# Mutating a minibinder against a bacterial nucleotidyl transferase domain

This site asks a binder to satisfy exposed backbone, cover aromatic and aliphatic side chains, and accommodate charges of both signs. The target is a bacterial polymerase nucleotidyl transferase domain-containing protein, and the binder has 75 residues. All structures and binding changes here are computational predictions, not observations.

Target sequence: MTADLTPAWRALLDRVVAEYRATLGSDLVALACFGSVARGEARPDSDLDLYAVTRDRVSVFFDARLDRLRRLRESAEYQRLAAEGYRPEPMPIFHTVEDLRSHPWILLDIAHHGVVLFDPDGVLAMELEAVRQRLRQLGSRRIERPDGTWYWDLKPDWRPGETIEL

Starting binder: MKISVEEVDDPALVAELLARVEENRDDAIELALGGDEDDDPAYIFEDDDDVYEGIRETSDGRYLAYEVEATGLRF

Structure prediction before any mutation:
């Protein structure tokens, strides 16, 4: 079950999409939110965890975050949440399409609780569904702890010698 | 992503992996492949480009080394 986002959070996320599209143009293939915001569990100190899929690898020296952060912080959408005490600083992870297709670990959480924000060609959705199908085939279980943390048991009936591919 | 697991009985390797878990616990990825309900998960940390290593201690005192081949940075 996907947690519901309030209108204020949806408006912020729409602004984030607009900023990422303005900065990256056609290089941006998809964008999703994960973490506490995506689960509807944001706290005043929560970051805004983002997963961006791009055509070209984004350099570690790419500083578009500072420009996006300035414009975002000045937006009505951000200021609405700031008036409620939130500071949703974007924390993006950038993967290429090739990275996405290797089914990196982060897709487990995105497939489970993530919110796809921008995916006009269905590239991200296709890989998320493939991961979901593989989790079902393996019988994977999400193990929740009393303190609210969790981990995945990817194959409860795993036997020594088995190698798992996702 | 590809995950391989081996039981480890080399005390030096066990000690090294456990020390790295302690140093990296807040950033470690947690996962399990089966096991007893009382077992902790494996704690997995980045070792080299696209390779992550980890260790799991079972409730009956065995150690399982995990190797995860995955693309990109982990959160």
């Amino acid at each position: 079950m996907t947690a519901d986002l309030t209108p204020a959070w949806r408006a912020l996320l729409d602004r984030v999409v607009a900023e990422y599209r303005a900065t990256l143009g056609s290089d941006l293939v998809a964008l999703a939110c994960f973490g506490s915001v995506a689960r509807g569990e944001a706290r005043p100190d929560s970051d805004l965890d983002l997963y961006a899929v791009t055509r070209d690898r984004v350099s570690v020296f790419f500083d578009a975050r500072l420009d996006r952060l300035r414009r975002l912080r000045e937006s009505a959408e951000y200021q609405r949440l700031a008036a409620e005490g939130y500071r949703p600083e974007p924390m993006p992870i950038f993967h290429t399409v090739e990275d996405l297709r290797s089914h990196p670990w982060i897709l487990l959480d995105i497939a489970h609780h993530g919110v796809v924000l921008f995916d006009p060609d269905g590239v991200l959705a296709m890989e998320l569904e493939a991961v979901r199908q593989r989790l079902r085939q393996l019988g994977s279980r999400r193990i929740e702890r009393p303190d609210g943390t969790w981990y995945w048991d990817l194959k409860p009936d795993w036997r020594p010698g088995e190698t798992i591919e996702l | 992503m590809k995950i391989s697991v081996e039981e480890v009985d080399d005390p030096a390797l066990v000690a090294e992996l456990l020390a790295r878990v302690e140093e990296n616990r807040d950033d470690a990825i947690e996962l399990a492949l089966g096991g007893d309900e009382d077992d902790d998960p494996a704690y997995i940390f980045e070792d080299d480009d696209d390779v992550y290593e980890g260790i799991r201690e079972t409730s009956d005192g065995r150690y399982l080394a995990y190797e995860v081949e995955a693309t990109g940075l982990r959160f």

Each candidate is built from, and compared with, the best design so far, called the incumbent. Mutations are always in the binder.

## P41->V + F75->K

Binder P41 rests against target Y151, while the C-terminal F75 contacts target F34, I93 and I106. Checked in silico, the pair looks like a downgrade. V41 keeps the Y151 contact, but K75 only grazes target E98. Lost hydrophobic contact is a plausible cause, although the two mutations are not separated.

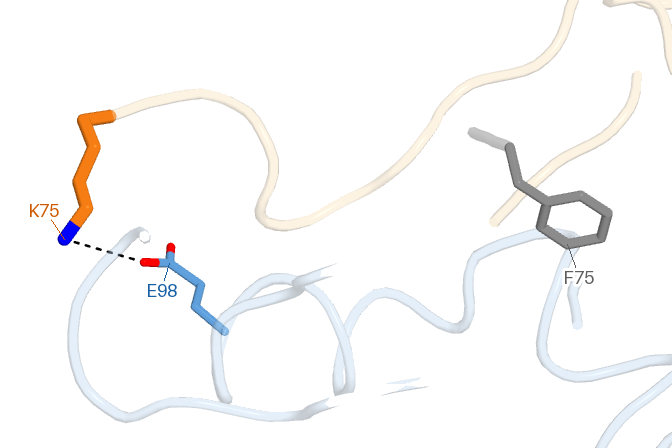
F75->K near target E98, with the old binder overlaid on the new pose, the old side chain gray, the new one orange and target residues blue. Here and below, any dashes link polar atoms that lie close in one sampled model; only those that persist from model to model count as bonds in the text.

## F75->A

This candidate trims the ring that meets target F34, I93 and I106 to a methyl group. Its predicted affinity is lower than the incumbent's. A75 has no persistent partner, and a new hydrogen bond from the binder's G35 backbone to target D153 does not compensate. Alanine is probably too small for the hydrophobic patch.

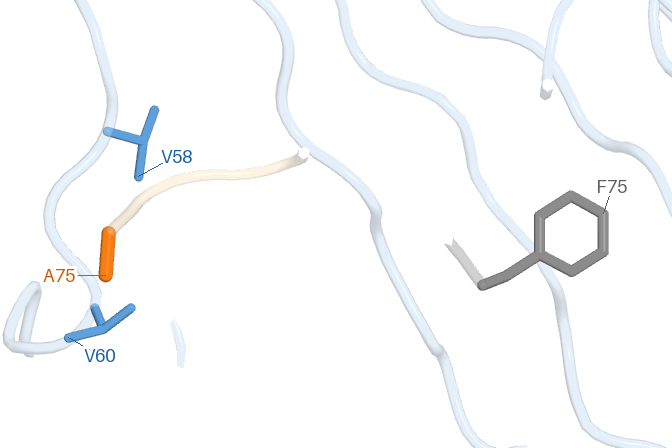
F75->A with target V58 and V60, the old binder overlaid on the new pose.

## F75->R

Arginine replaces the same ring at target F34, I93 and I106. The mutation is predicted to weaken the interaction. R75 also finds no lasting contact, suggesting that length alone is insufficient and that nonpolar bulk matters.

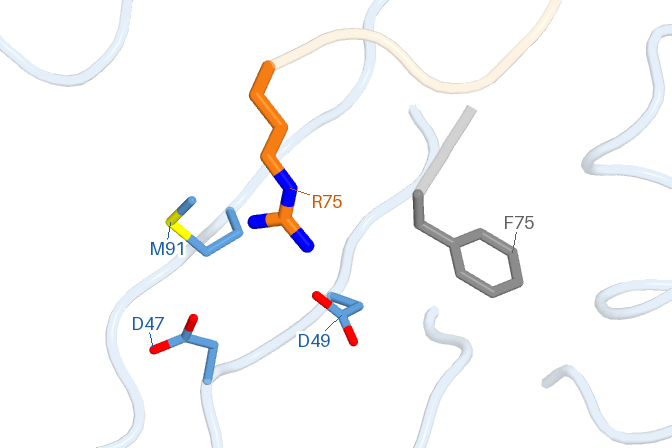
F75->R with target D47, D49 and M91, the old binder overlaid on the new pose.

## T71->P + F75->W

Binder T71 touches target D99 and hydrogen-bonds to S102, while F75 occupies its hydrophobic patch. With both mutations included, the binder is expected to outbind the incumbent, and both are carried forward.

P71 lies against target H95, D99, S102 and P104, and W75 shifts to M91, P92 and I93. Binder Y52 gains contact and a hydrogen bond with target W105, which binder L31 leaves, and binder M1 adds a backbone hydrogen bond to target H103. Proline may stiffen the loop while tryptophan preserves nonpolar bulk, but this comparison cannot divide the credit.

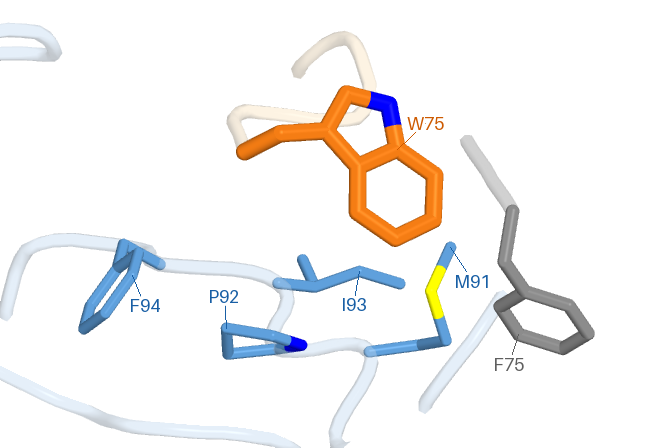
F75->W with target M91, P92, I93 and F94, the old binder overlaid on the new pose.

## E30->H + P71->S

Binder E30 forms a salt bridge with target R145, and P71 contacts target H95, D99, S102 and P104. Once both are replaced, the binder is predicted to grip far more loosely. No reliable pose emerges, so new contacts cannot be assigned. Losing the negative charge, loosening the loop, or both could be responsible.

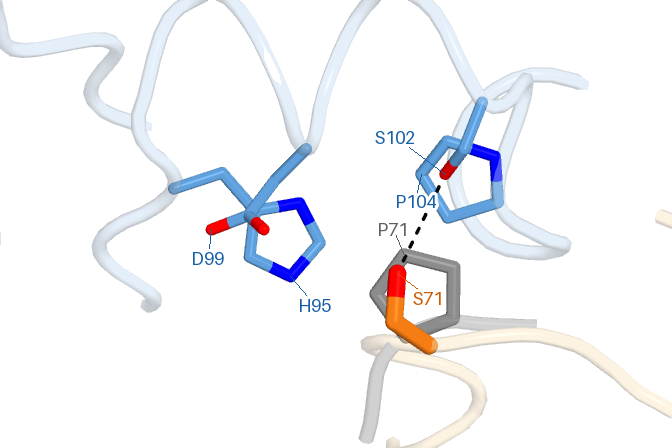
P71->S with target H95, D99, S102 and P104.

## E30->D + F45->W

Binder E30 pairs with target R145, whereas F45, on the binder's third strand, has no regular partner on the target. Computation places this candidate far below the incumbent. D30 retains the salt bridge and adds contact with target Y151, and W45 stays off the interface. The contacts do not explain the loss.

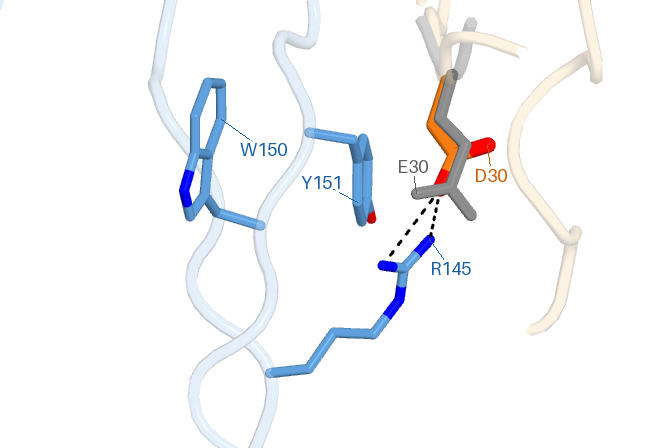
E30->D with target R145, W150 and Y151.

## M1->I

Binder M1 makes backbone hydrogen bonds with target S102, H103 and L166, and nestles against W105, L108 and L166. In silico, isoleucine looks like a large downgrade. The model cannot place this binder with confidence. A shorter side chain that branches near the backbone may fit poorly where flexible methionine can adapt.

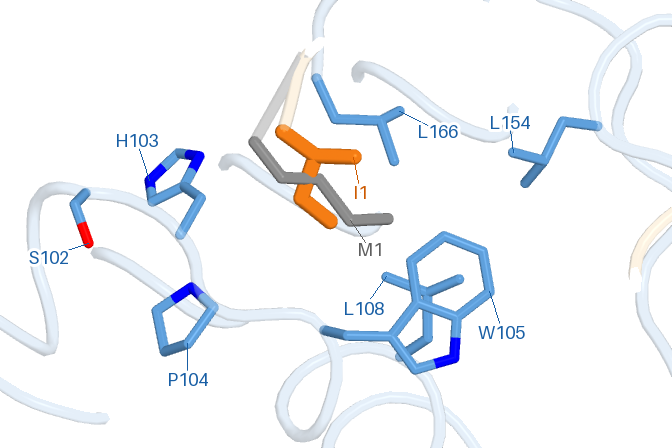
M1->I with target S102, H103, P104, W105, L108, L154 and L166.

## V5->A

V5, on the binder's first strand, leans on target W158. The alanine variant's predicted affinity is higher than the incumbent's, and it becomes the new incumbent.

A5 still touches W158. Binder I3 gains side-chain contacts with target L154 and I164, and binder S4 meets T163, while binder K2 and L33 lose T163 and L154, respectively. The smaller residue may let the strand settle closer to the target.

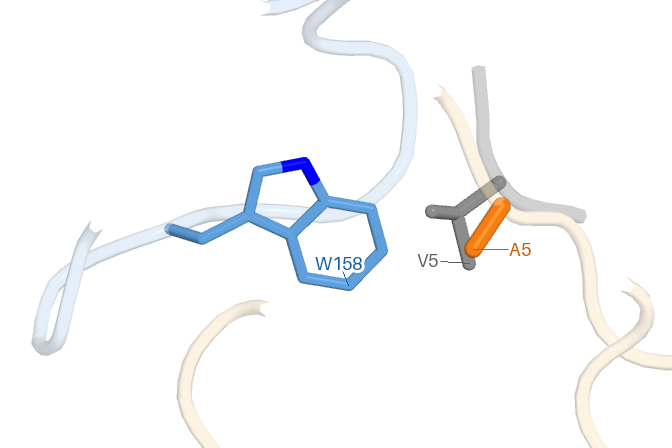
V5->A beside target W158.

## K2->T + L33->I

Binder K2 touches target E165, and L33 contacts target W158 and I164. Together, the mutations are predicted to leave the interaction about unchanged, so the incumbent stays. T2 retains E165, I33 keeps only W158, and binder M1 picks up target P104. A positive charge at position 2 appears dispensable.

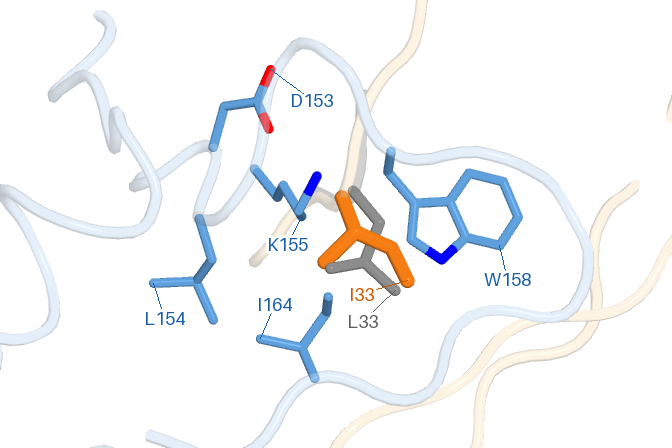
L33->I with target D153, L154, K155, W158 and I164.

## E30->D

The binder's salt-bridge partner for target R145 is shortened by one methylene, this time alone. With aspartate included, the binder is expected to track the incumbent closely, and E30 is kept. The bridge survives, so either acid seems adequate. This points to F45->W in the earlier loss, perhaps through the binder's own fold, although that candidate lacked A5.

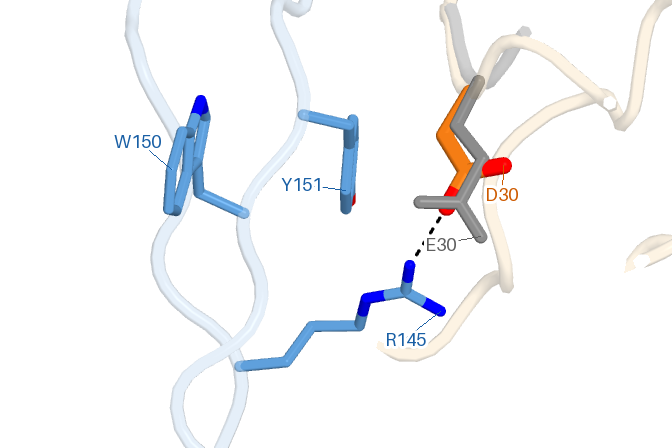
E30->D with target R145, W150 and Y151.

## M1->L + P71->L

Binder M1 hydrogen-bonds to the target backbone and touches W105 and L166, while P71 contacts target H95, D99 and P104. With both leucines in place, the predicted grip is much looser.

The side-chain contacts persist, and L71 adds a backbone hydrogen bond to target W105. However, position 1 loses its bond to target H103, binder Y52 loses its bond to W105, and binder I3 and L33 leave target I164. These shifts suggest a poorer overall fit, attributable to either mutation or both.

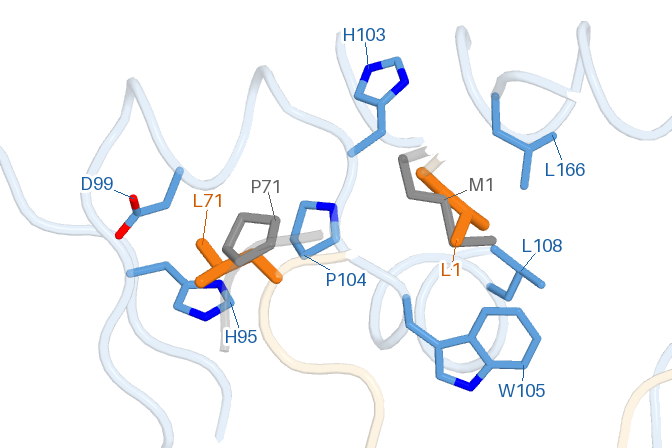
M1->L + P71->L with target H95, D99, H103, P104, W105, L108 and L166.

## A32->S + P41->E

Binder A32 lies against target Y151 and D153 and pairs its backbone with W152 and L154. Binder P41 also touches Y151. The computed ranking puts this candidate far below the incumbent.

S32 keeps alanine's contacts, while E41 trades Y151 for a salt bridge with target R145. Burying a hydroxyl or losing proline's shape could outweigh the new ion pair, but neither mutation is isolated.

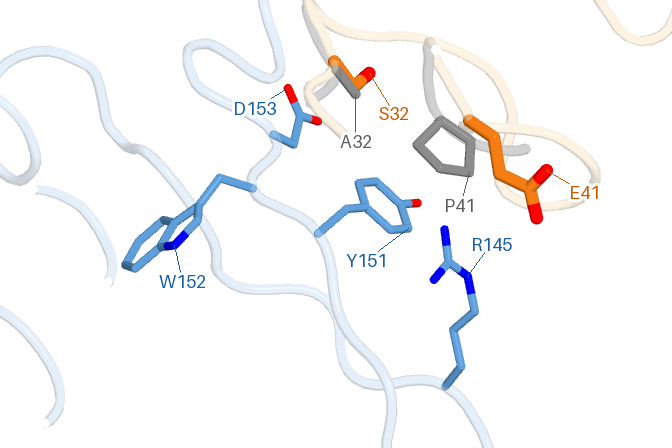
A32->S + P41->E with target R145, Y151, W152 and D153.

## K2->E + W75->L

Binder K2 contacts target E165, while W75 now only brushes target V60, R65, P92 and F94. In silico, the pair looks neutral, and the incumbent is retained. E2 adds contact with target T163 but sits near the like-charged E165, and L75 brushes the same residues as tryptophan. In this background, an aromatic ring at position 75 seems unnecessary.

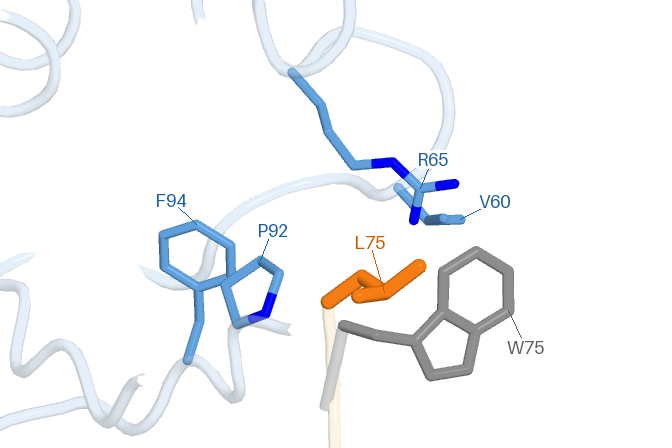
W75->L with target V60, R65, P92 and F94.

## P71->T

Binder P71, which contacts target H95, D99 and P104, reverts to the starting threonine. The variant's predicted affinity is far lower than the incumbent's.

T71 only skims target D99 and S102. The hydrogen bonds from binder M1 to target H103 and from binder Y52 to target W105 disappear, as does the contact of binder I3 with target L154. Both bonds arrived with T71->P + F75->W, so proline probably organizes the interface beyond its own contacts.

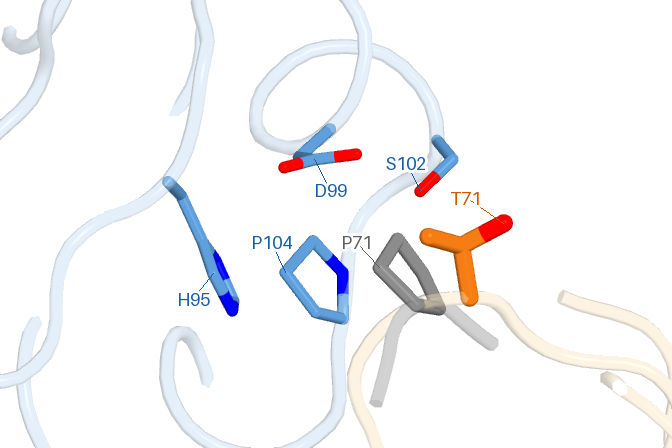
P71->T with target H95, D99, S102 and P104.

## L33->M

Binder L33 sits in a loop against target W158 and I164. Methionine is predicted to leave the interaction essentially as it is, and is not adopted. M33 keeps both contacts, and binder M1 gains target P104. The position appears to accept similarly sized hydrophobic residues.

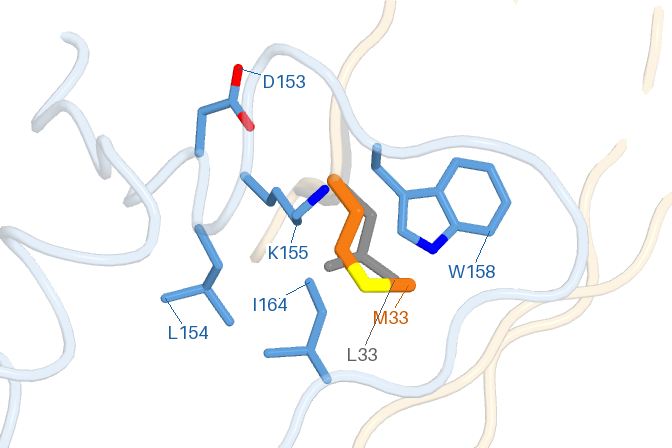
L33->M with target D153, L154, K155, W158 and I164.

## The resulting design

The best design carries V5->A + T71->P + F75->W. It is predicted to bind far better than the starting binder, with a confidently modelled interface.

Final binder: MKISAEEVDDPALVAELLARVEENRDDAIELALGGDEDDDPAYIFEDDDDVYEGIRETSDGRYLAYEVEAPGLRW

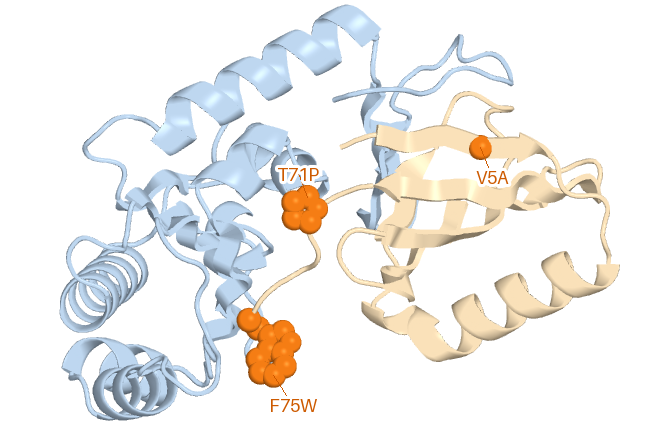
The final complex, with the target pale blue, the binder pale orange and side chains that differ from the start as orange spheres.

## What the predictions favor

The modelled interface rests on backbone hydrogen bonds from binder M1, I3, A32 and G34 to the target's C-terminal region, and from binder R74 to target F94. Binder M1, I29, Y52 and L73 surround target W105.

The predictions favor methionine at binder position 1, small alanine at 5 beside target W158, and proline at 71 against target H95, D99 and P104. They accept either acid at 30 opposite target R145 and a medium-sized hydrophobic residue at 33, while position 2 seems permissive. Position 75 fares best with nonpolar bulk.

They disfavor isoleucine at 1, threonine at 71, and alanine or a positive charge at 75. Evidence against enlarging F45 or making A32 and P41 polar comes only from paired mutations, but those results caution that an added contact or salt bridge need not improve predicted binding.